Researcher: The target is a WXG100 family type VII secretion target from Nocardia.

Target sequence: MGFKASAPQMDKFSQDMQKKHDDIAGLITAAHQIADNVNNPSFQGQAGRAFQSAMEEFLAAASKLNEELNTNAQTVKTIASQFSDSELENYKRIHAADMVEVPQLKM

Starting binder: DKAKKKLEKQFKELRSRKKNAYKLAKKFLKNIPPPGEDKDDKKDDVEDMKEAVKGIMDLIDDLIIFLERFIDELDDDLDDDDD

Co-folded model of the target and the binder:
């Protein structure tokens, strides 16, 4: 059972990445809404400004990272399409009906 | 082959962005003011925000580990030289 990165496994990886991408986007949106709610005079001093700045920087970095994750998911899907091979499937069917033995030359 | 090298390059960028995101999350947690008027609703909002930041980083970490395993599996299938 040699593991090979098969097209179905790669496609599932891509779908799982997309799902996680959507989940992360939702959390970023929720964090942004919370940050908007926390924006008030109690946070106006140096500490409040540093807090808001750190949150904005984090959310921007997280959003950019999530964008890259989506790009990576598309690259995985491209790789999966390269591994999809209906001709290999046809070759296996034809030769499975004919061939029962390992290669004849390896004697 | 081109797509695999592109993915590996993207993954290196992604790890760098994750390190930066962790640094910013740490900066955020360090800058949370102590609850001075902690009887206010603001304390609950701060705790919710901490949980959101932590949740975001946990999911990102999971996804990066997931992608790393995928790339490792591609290398194992096409591996020529380990050293």
């Amino acid at each position: 059972m040699g593991f090979k990165a098969s097209a179905p496994q790669m496609d599932k990886f891509s779908q799982d990445m997309q799902k996680k991408h959507d989940d992360i986007a939702g959390l970023i949106t929720a964090a942004h809404q919370i940050a908007d709610n926390v924006n008030n005079p109690s946070f106006q001093g140096q500490a409040g400004r540093a807090f808001q700045s750190a949150m904005e920087e984090f959310l921007a970095a997280a959003s950019k990272l999530n964008e890259e994750l989506n790009t990576n998911a598309q690259t995985v899907k491209t790789i999966a399409s390269q591994f999809s091979d209906s001709e290999l499937e046809n070759y296996k069917r034809i030769h499975a009906a004919d061939m029962v033995e390992v290669p004849q030359l390896k004697m | 082959d081109k797509a695999k090298k592109k993915l590996e390059k993207q993954f290196k960028e992604l790890r760098s962005r994750k390190k930066n995101a962790y640094k910013l999350a740490k900066k955020f947690l360090k800058n949370i003011p102590p609850p001075g008027e902690d009887k206010d609703d603001k304390k609950d909002d701060v705790e919710d925000m901490k949980e959101a930041v932590k949740g975001i980083m946990d999911l990102i970490d999971d996804l990066i580990i997931f992608l790393e395993r995928f790339i490792d599996e591609l290398d194992d299938d096409l591996d020529d030289d380990d050293d």

Modeller: Every structure and binding outcome here comes from prediction, with nothing measured.

Researcher: What does K18R+F28K do in the binder's first helix?

Modeller: Predicted binding is reduced, and no reliable pose emerges. Binder Lys18 only grazes target Leu65, but Phe28 rests on target Phe51 and Met55. Putting a charge on that greasy patch is the likelier cost, though the swaps aren't separated.

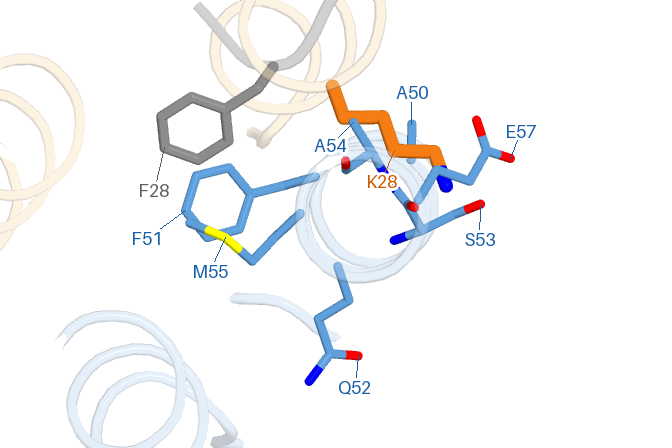
F28K overlaid on the earlier pose near target Phe51 and Met55, with the old side chain gray, the new one orange and target residues blue. Dashes in these pictures mark polar contacts in a single prediction; the discussion ignores those that don't recur across predictions.

Researcher: And L67E+E73L, in the second helix?

Modeller: Predicted binding is unchanged. Binder position 67 loses its packing against target Met17 and Asn72, while position 73 trades target Phe3 for Ala5 and Phe13. The new hydrophobic contact may offset the lost one.

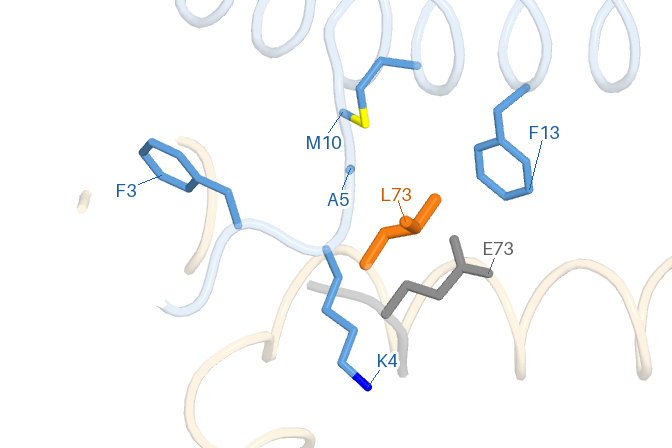
E73L beside target Phe3, Ala5 and Phe13.

Researcher: What about E73D alone?

Modeller: It scores level with the starting design. The shorter acid no longer reaches target Phe3, and binder Asp77 loses its hydrogen bond to the backbone of target Ala5. Neither contact appears essential.

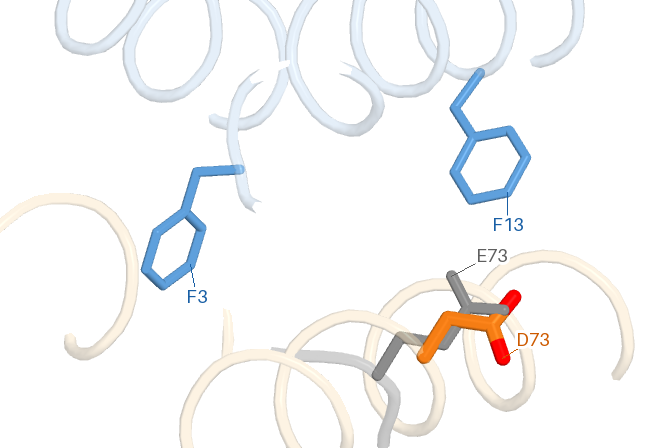
E73D near target Phe3 and Phe13.

Researcher: How does K42R+D77E fare?

Modeller: Predicted affinity holds steady. Binder Lys42 just brushes target Asn40, and arginine finds no lasting partner. The pose shifts, with binder Glu77 lying against target Phe3 and Phe13 instead of Lys4 and Ala5. Both swaps preserve charge, which may make them easy to accommodate.

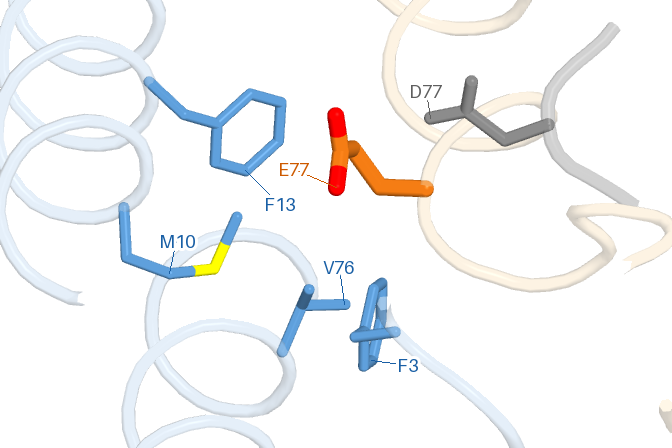
D77E near target Phe3 and Phe13, with the old binder overlaid on the new pose.

Researcher: What happens with A3L+L24K?

Modeller: Predicted binding stays the same. Binder Leu3 touches target Ile79, as alanine does. Binder Lys24 keeps leucine's contacts with target Glu57 and Phe58, reaches Ala61 and forms a salt bridge with Glu57. Lysine's hydrocarbon stem can plausibly stand in for leucine while its tip meets the acid.

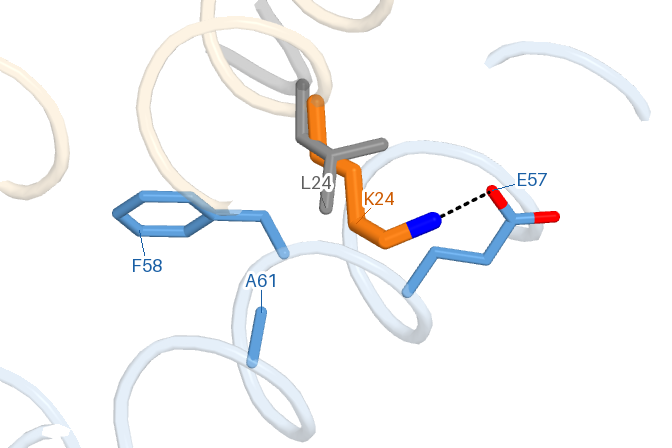
L24K beside target Glu57, Phe58 and Ala61.

Researcher: And L59I+D77I?

Modeller: This scores about level with the starting design, though its pose is uncertain. Binder Leu59 originally lies against target Asp23, Ile24 and Leu27, and Asp77 against Lys4. I can't say whether the isoleucines keep those contacts.

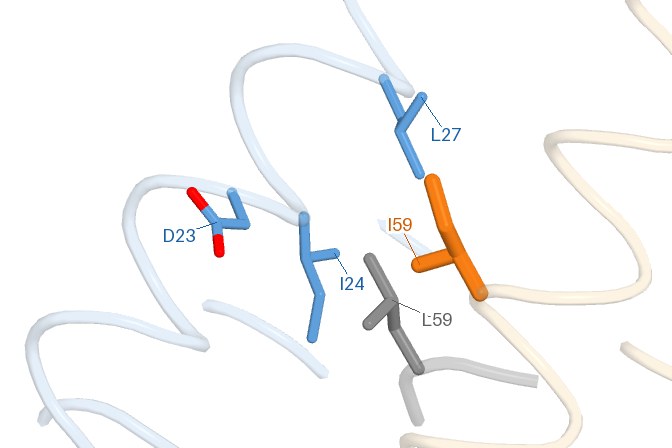
L59I overlaid on the earlier pose near target Asp23, Ile24 and Leu27.

Researcher: What does F28V+M49W give?

Modeller: Predicted affinity is unchanged. Binder Val28 retains target Phe51 and Met55 and adds Ala54. At binder position 49, tryptophan keeps target Ala35, Phe51 and Met55, gives up Ile34 and reaches Val38 and Gln52. This patch seems to accept different hydrophobic shapes, perhaps because one side chain grows as the other shrinks.

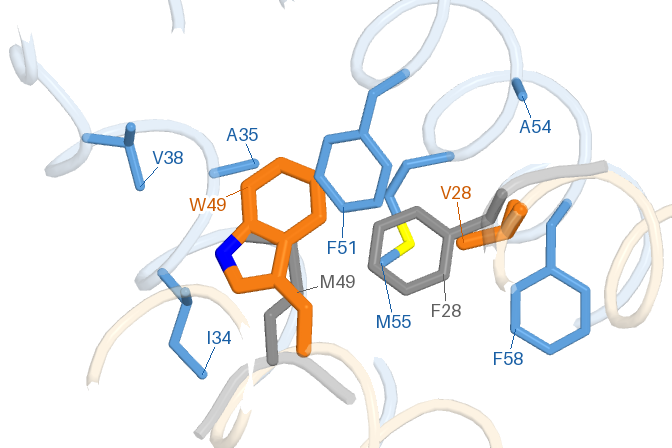
M49W and F28V around target Val38, Phe51 and Met55.

Researcher: How about K42Q+D77E?

Modeller: There is no change in predicted binding. Binder Gln42 makes a hydrogen bond to target Ser42, where lysine only skims Asn40. Binder Glu77 touches target Ala5 and Phe83 but loses aspartate's backbone hydrogen bond. These peripheral polar contacts appear exchangeable.

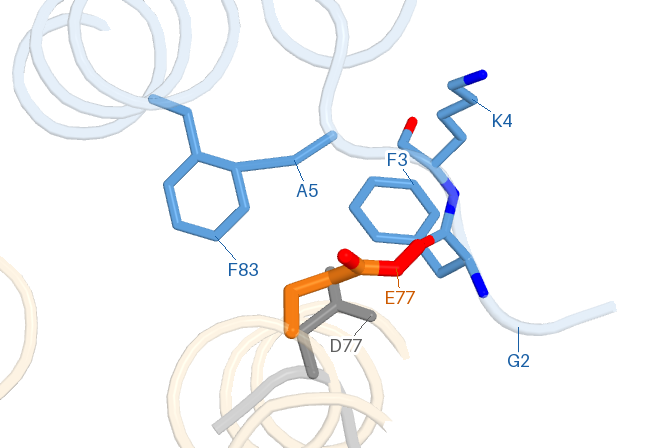
D77E near target Lys4, Ala5 and Phe83.

Researcher: And D77L by itself?

Modeller: It is predicted to bind more weakly, without a dependable pose. Leucine can't reproduce aspartate's hydrogen bond to the backbone of target Ala5. Yet glutamate loses that bond too, and isoleucine is tolerated alongside L59I, so the contacts don't explain the drop.

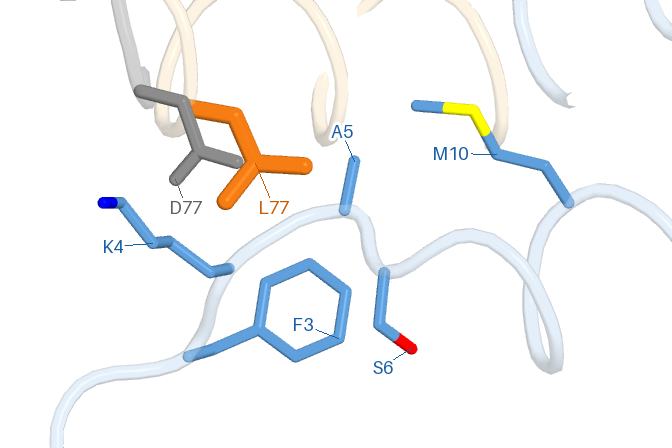
D77L overlaid on the earlier pose near target Phe3, Lys4 and Ala5.

Researcher: What comes of K27W+F28E?

Modeller: It scores below the starting design, and its placement is unresolved. The swaps remove binder Lys27's salt bridge with target Glu57 and put an acid where Phe28 covers target Phe51 and Met55. Both variants with a charge at binder position 28 fare worse while the valine variant doesn't, suggesting a need for a nonpolar side chain.

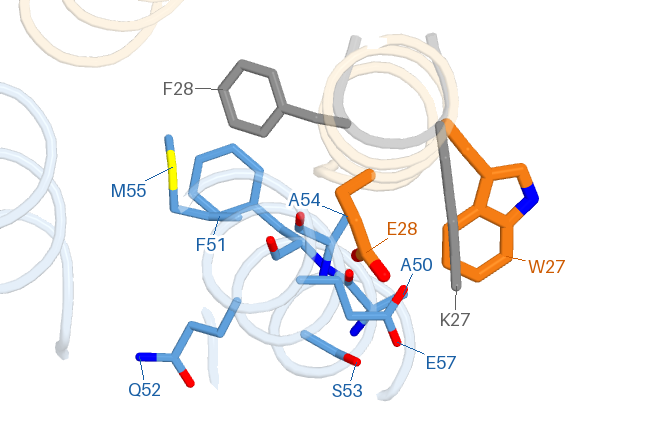
F28E and K27W overlaid on the earlier pose near target Phe51, Met55 and Glu57.

Researcher: What about A3L+L63A?

Modeller: Predicted binding is improved, making this the best design so far. Binder Leu3 extends alanine's contact with target Ile79 to Thr78 and Gln82. Binder Ala63 stays against target Lys20 and Leu69 but leaves Met17. Less bulk there may let the helices settle together. A3L brings no gain alongside L24K, which hints at a role for L63A without isolating it.

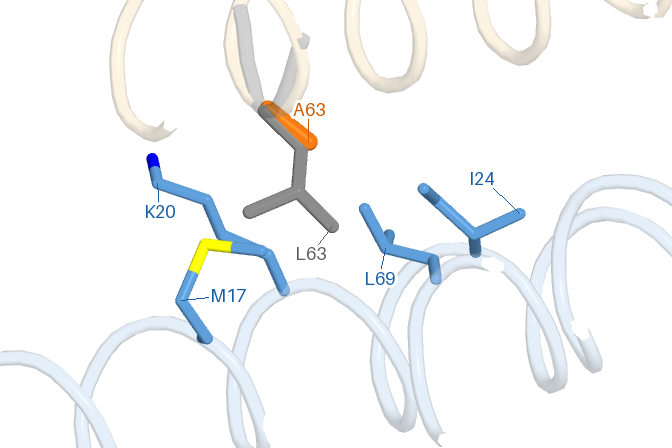
L63A among target Met17, Lys20, Ile24 and Leu69.

Researcher: On that background, what does K6A+V53S do?

Modeller: Predicted affinity stays put. Binder position 6 loses a faint contact with target Thr75, while Ser53 still touches target Phe58, as valine does. A small polar residue seems tolerable there, and the design carries on without either swap.

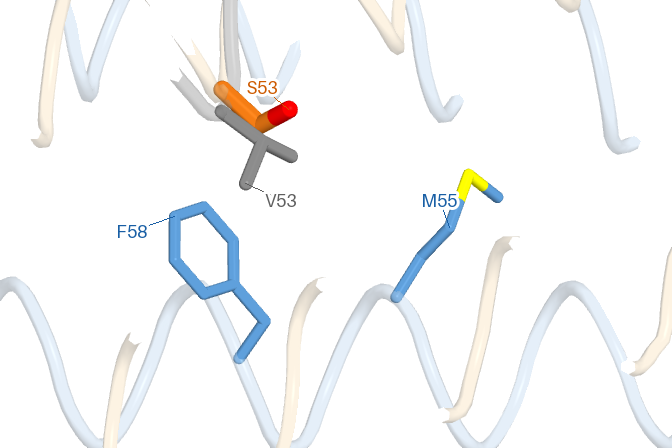
V53S near target Met55 and Phe58.

Researcher: And L59F?

Modeller: It ties with the best design so far in predicted binding. Phenylalanine meets the same target residues as leucine: Asp23, Ile24 and Leu27. The site apparently has room for a ring but offers it nothing extra.

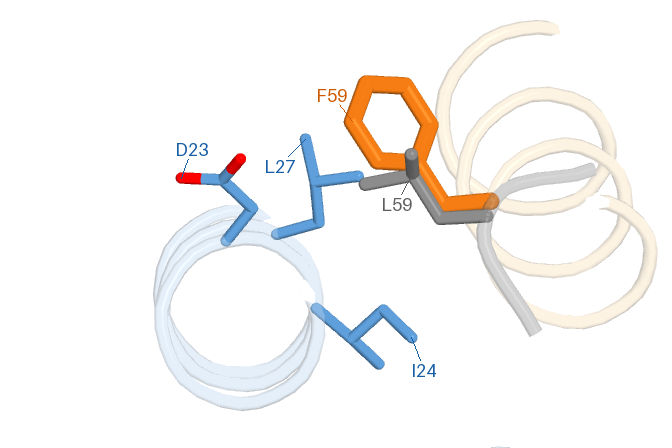
L59F against target Asp23, Ile24 and Leu27.

Researcher: How does F11Y fare?

Modeller: Predicted affinity increases, and the swap is kept. Binder Phe11 scarcely reaches target Asn72, and tyrosine has no persistent target contact. Nearby, binder Gln10 gains a hydrogen bond to Asn72, and Lys6 settles against target Thr75. The effect may be indirect, but that hydrogen bond also appears with K6A+V53S without benefit, so the cause is unclear.

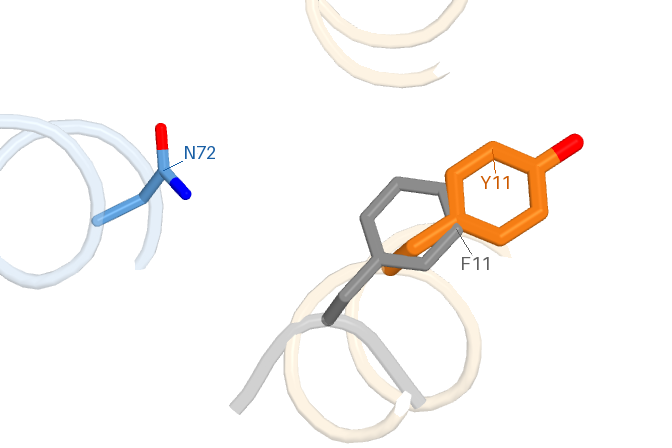
F11Y near target Asn72.

Researcher: What happens with A21T+E73D?

Modeller: The pair is predicted to bind more tightly and becomes the best design so far. Binder Ala21 hardly reaches target Phe58 and Ala61, whereas threonine sits against both and Ala62, and binder Phe28 now meets target Phe58 too. Binder position 73 has no stable contact before or after. Since E73D alone is neutral in the starting design, threonine filling a small gap is the likelier cause.

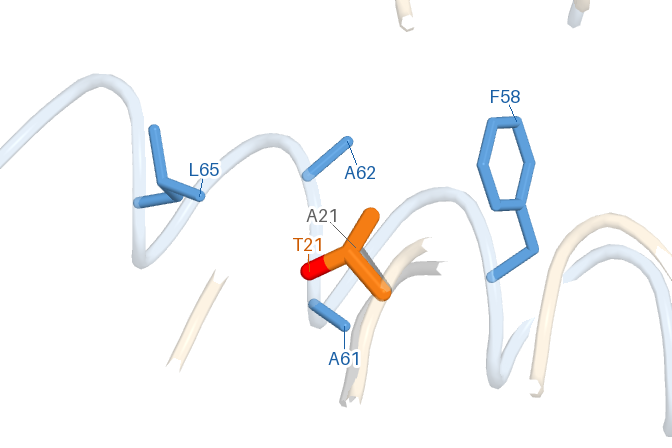
A21T beside target Phe58, Ala61 and Ala62.

Researcher: And F70M?

Modeller: Predicted binding is unchanged. Methionine covers target Met10, Phe13 and Val76, just as phenylalanine does. This site seems to accept hydrophobic bulk with or without a ring.

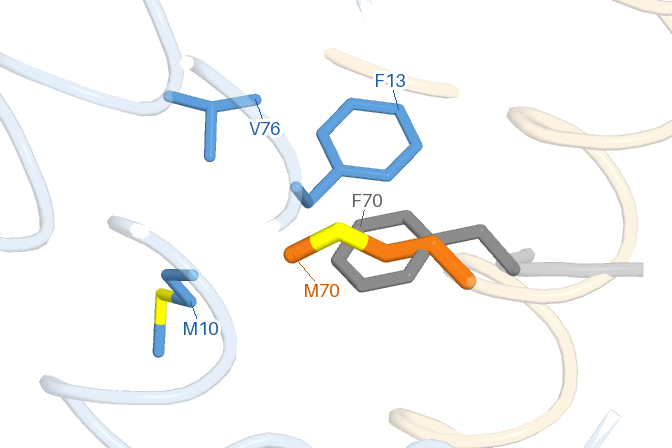
F70M among target Met10, Phe13 and Val76.

Researcher: What does K27E+D80P do?

Modeller: It scores about the same as the best design so far. Binder Glu27 gives up lysine's salt bridge with target Glu57 and only grazes Ala54, while Pro80 loses aspartate's salt bridge with target Lys4. These ion pairs probably add little, as is common where water competes for the charges.

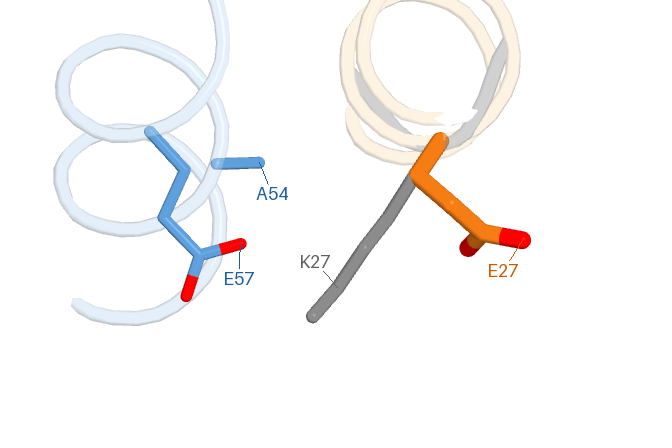
K27E near target Ala54 and Glu57.

Researcher: How about L3F+R17Q?

Modeller: Predicted binding is improved, and both swaps carry forward. Binder Phe3 keeps leucine's contact with target Ile79 and adds Met10. Binder Arg17 forms a salt bridge with target Glu68 but sits near the like charge of Lys64. Glutamine gives up both, stays against target Leu65 and hydrogen bonds to its backbone. Fuller packing, relief of repulsion or both could be responsible.

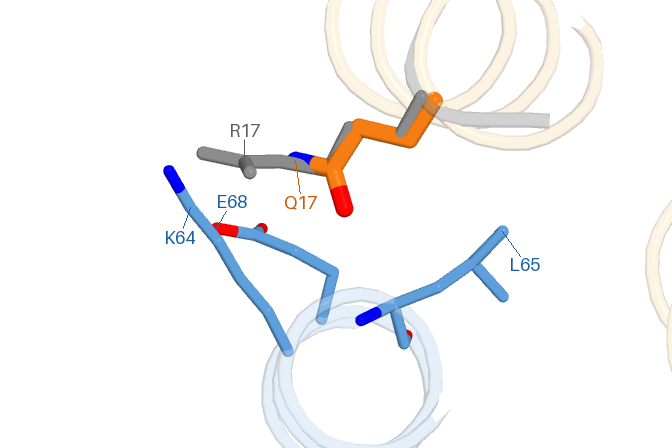
R17Q beside target Lys64, Leu65 and Glu68.

Researcher: And L67T+D81L?

Modeller: Predicted affinity decreases. Binder Leu67 rests on target Phe13 and Asn72, which the shorter threonine only skims, and binder Gln10 loses packing against Asn72. Binder position 81 has no regular target contact either way. Looser packing is a plausible cause, but L67E is tolerated alongside E73L, so that inference is tentative.

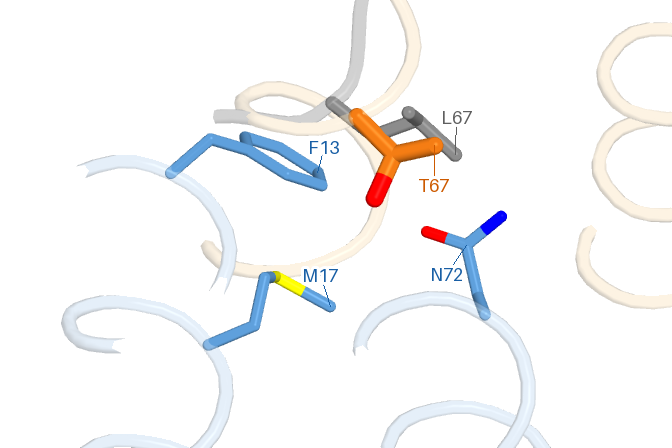
L67T near target Phe13, Met17 and Asn72.

Researcher: Which design comes out best overall?

Modeller: The one from the L3F+R17Q round. Relative to the start it carries A3F+F11Y+R17Q+A21T+L63A+E73D, and it is predicted to bind far more tightly, with a confidently modelled interface.

Final binder: DKFKKKLEKQYKELRSQKKNTYKLAKKFLKNIPPPGEDKDDKKDDVEDMKEAVKGIMDLIDDAIIFLERFIDDLDDDLDDDDD

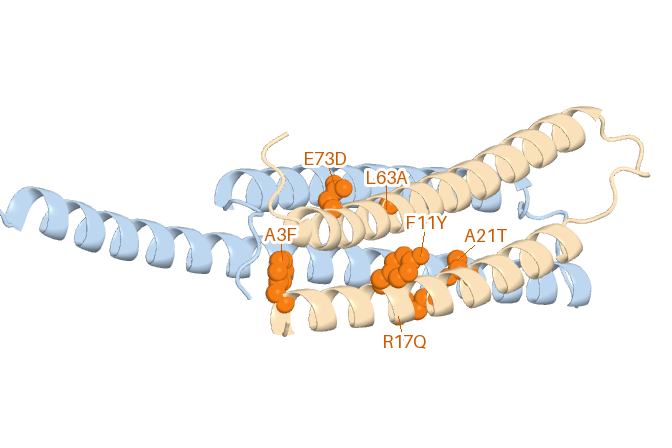
The final complex, with the target pale blue, the binder pale orange and side chains that differ from the start as orange spheres.

Researcher: So what does this target want from a binder?

Modeller: The predictions favor two helices covering a long hydrophobic surface. At one end, binder positions 28 and 49 suit nonpolar side chains against target Phe51, with Ile56 and Met57 nearby on target Phe58. At the other, binder Phe3, Phe66, Leu67 and a bulky hydrophobe at 70 cover the patch formed by target Met10, Phe13, Val76 and Ile79.

Between them, the favored design has small side chains: threonine at binder position 21 against target Phe58, Ala61 and Ala62, and alanine at 63 against target Met17, Lys20 and Leu69. It has neutral glutamines at binder positions 10 and 17, hydrogen bonding to target Asn72, Thr75 and the Leu65 backbone. Tyrosine is also favored at binder position 11, for unclear reasons.

The predictions argue against a charge at binder position 28, leucine at 77 and, more tentatively, threonine at 67. Extra bulk at 59 and salt bridges to target Glu57 offer little predicted gain.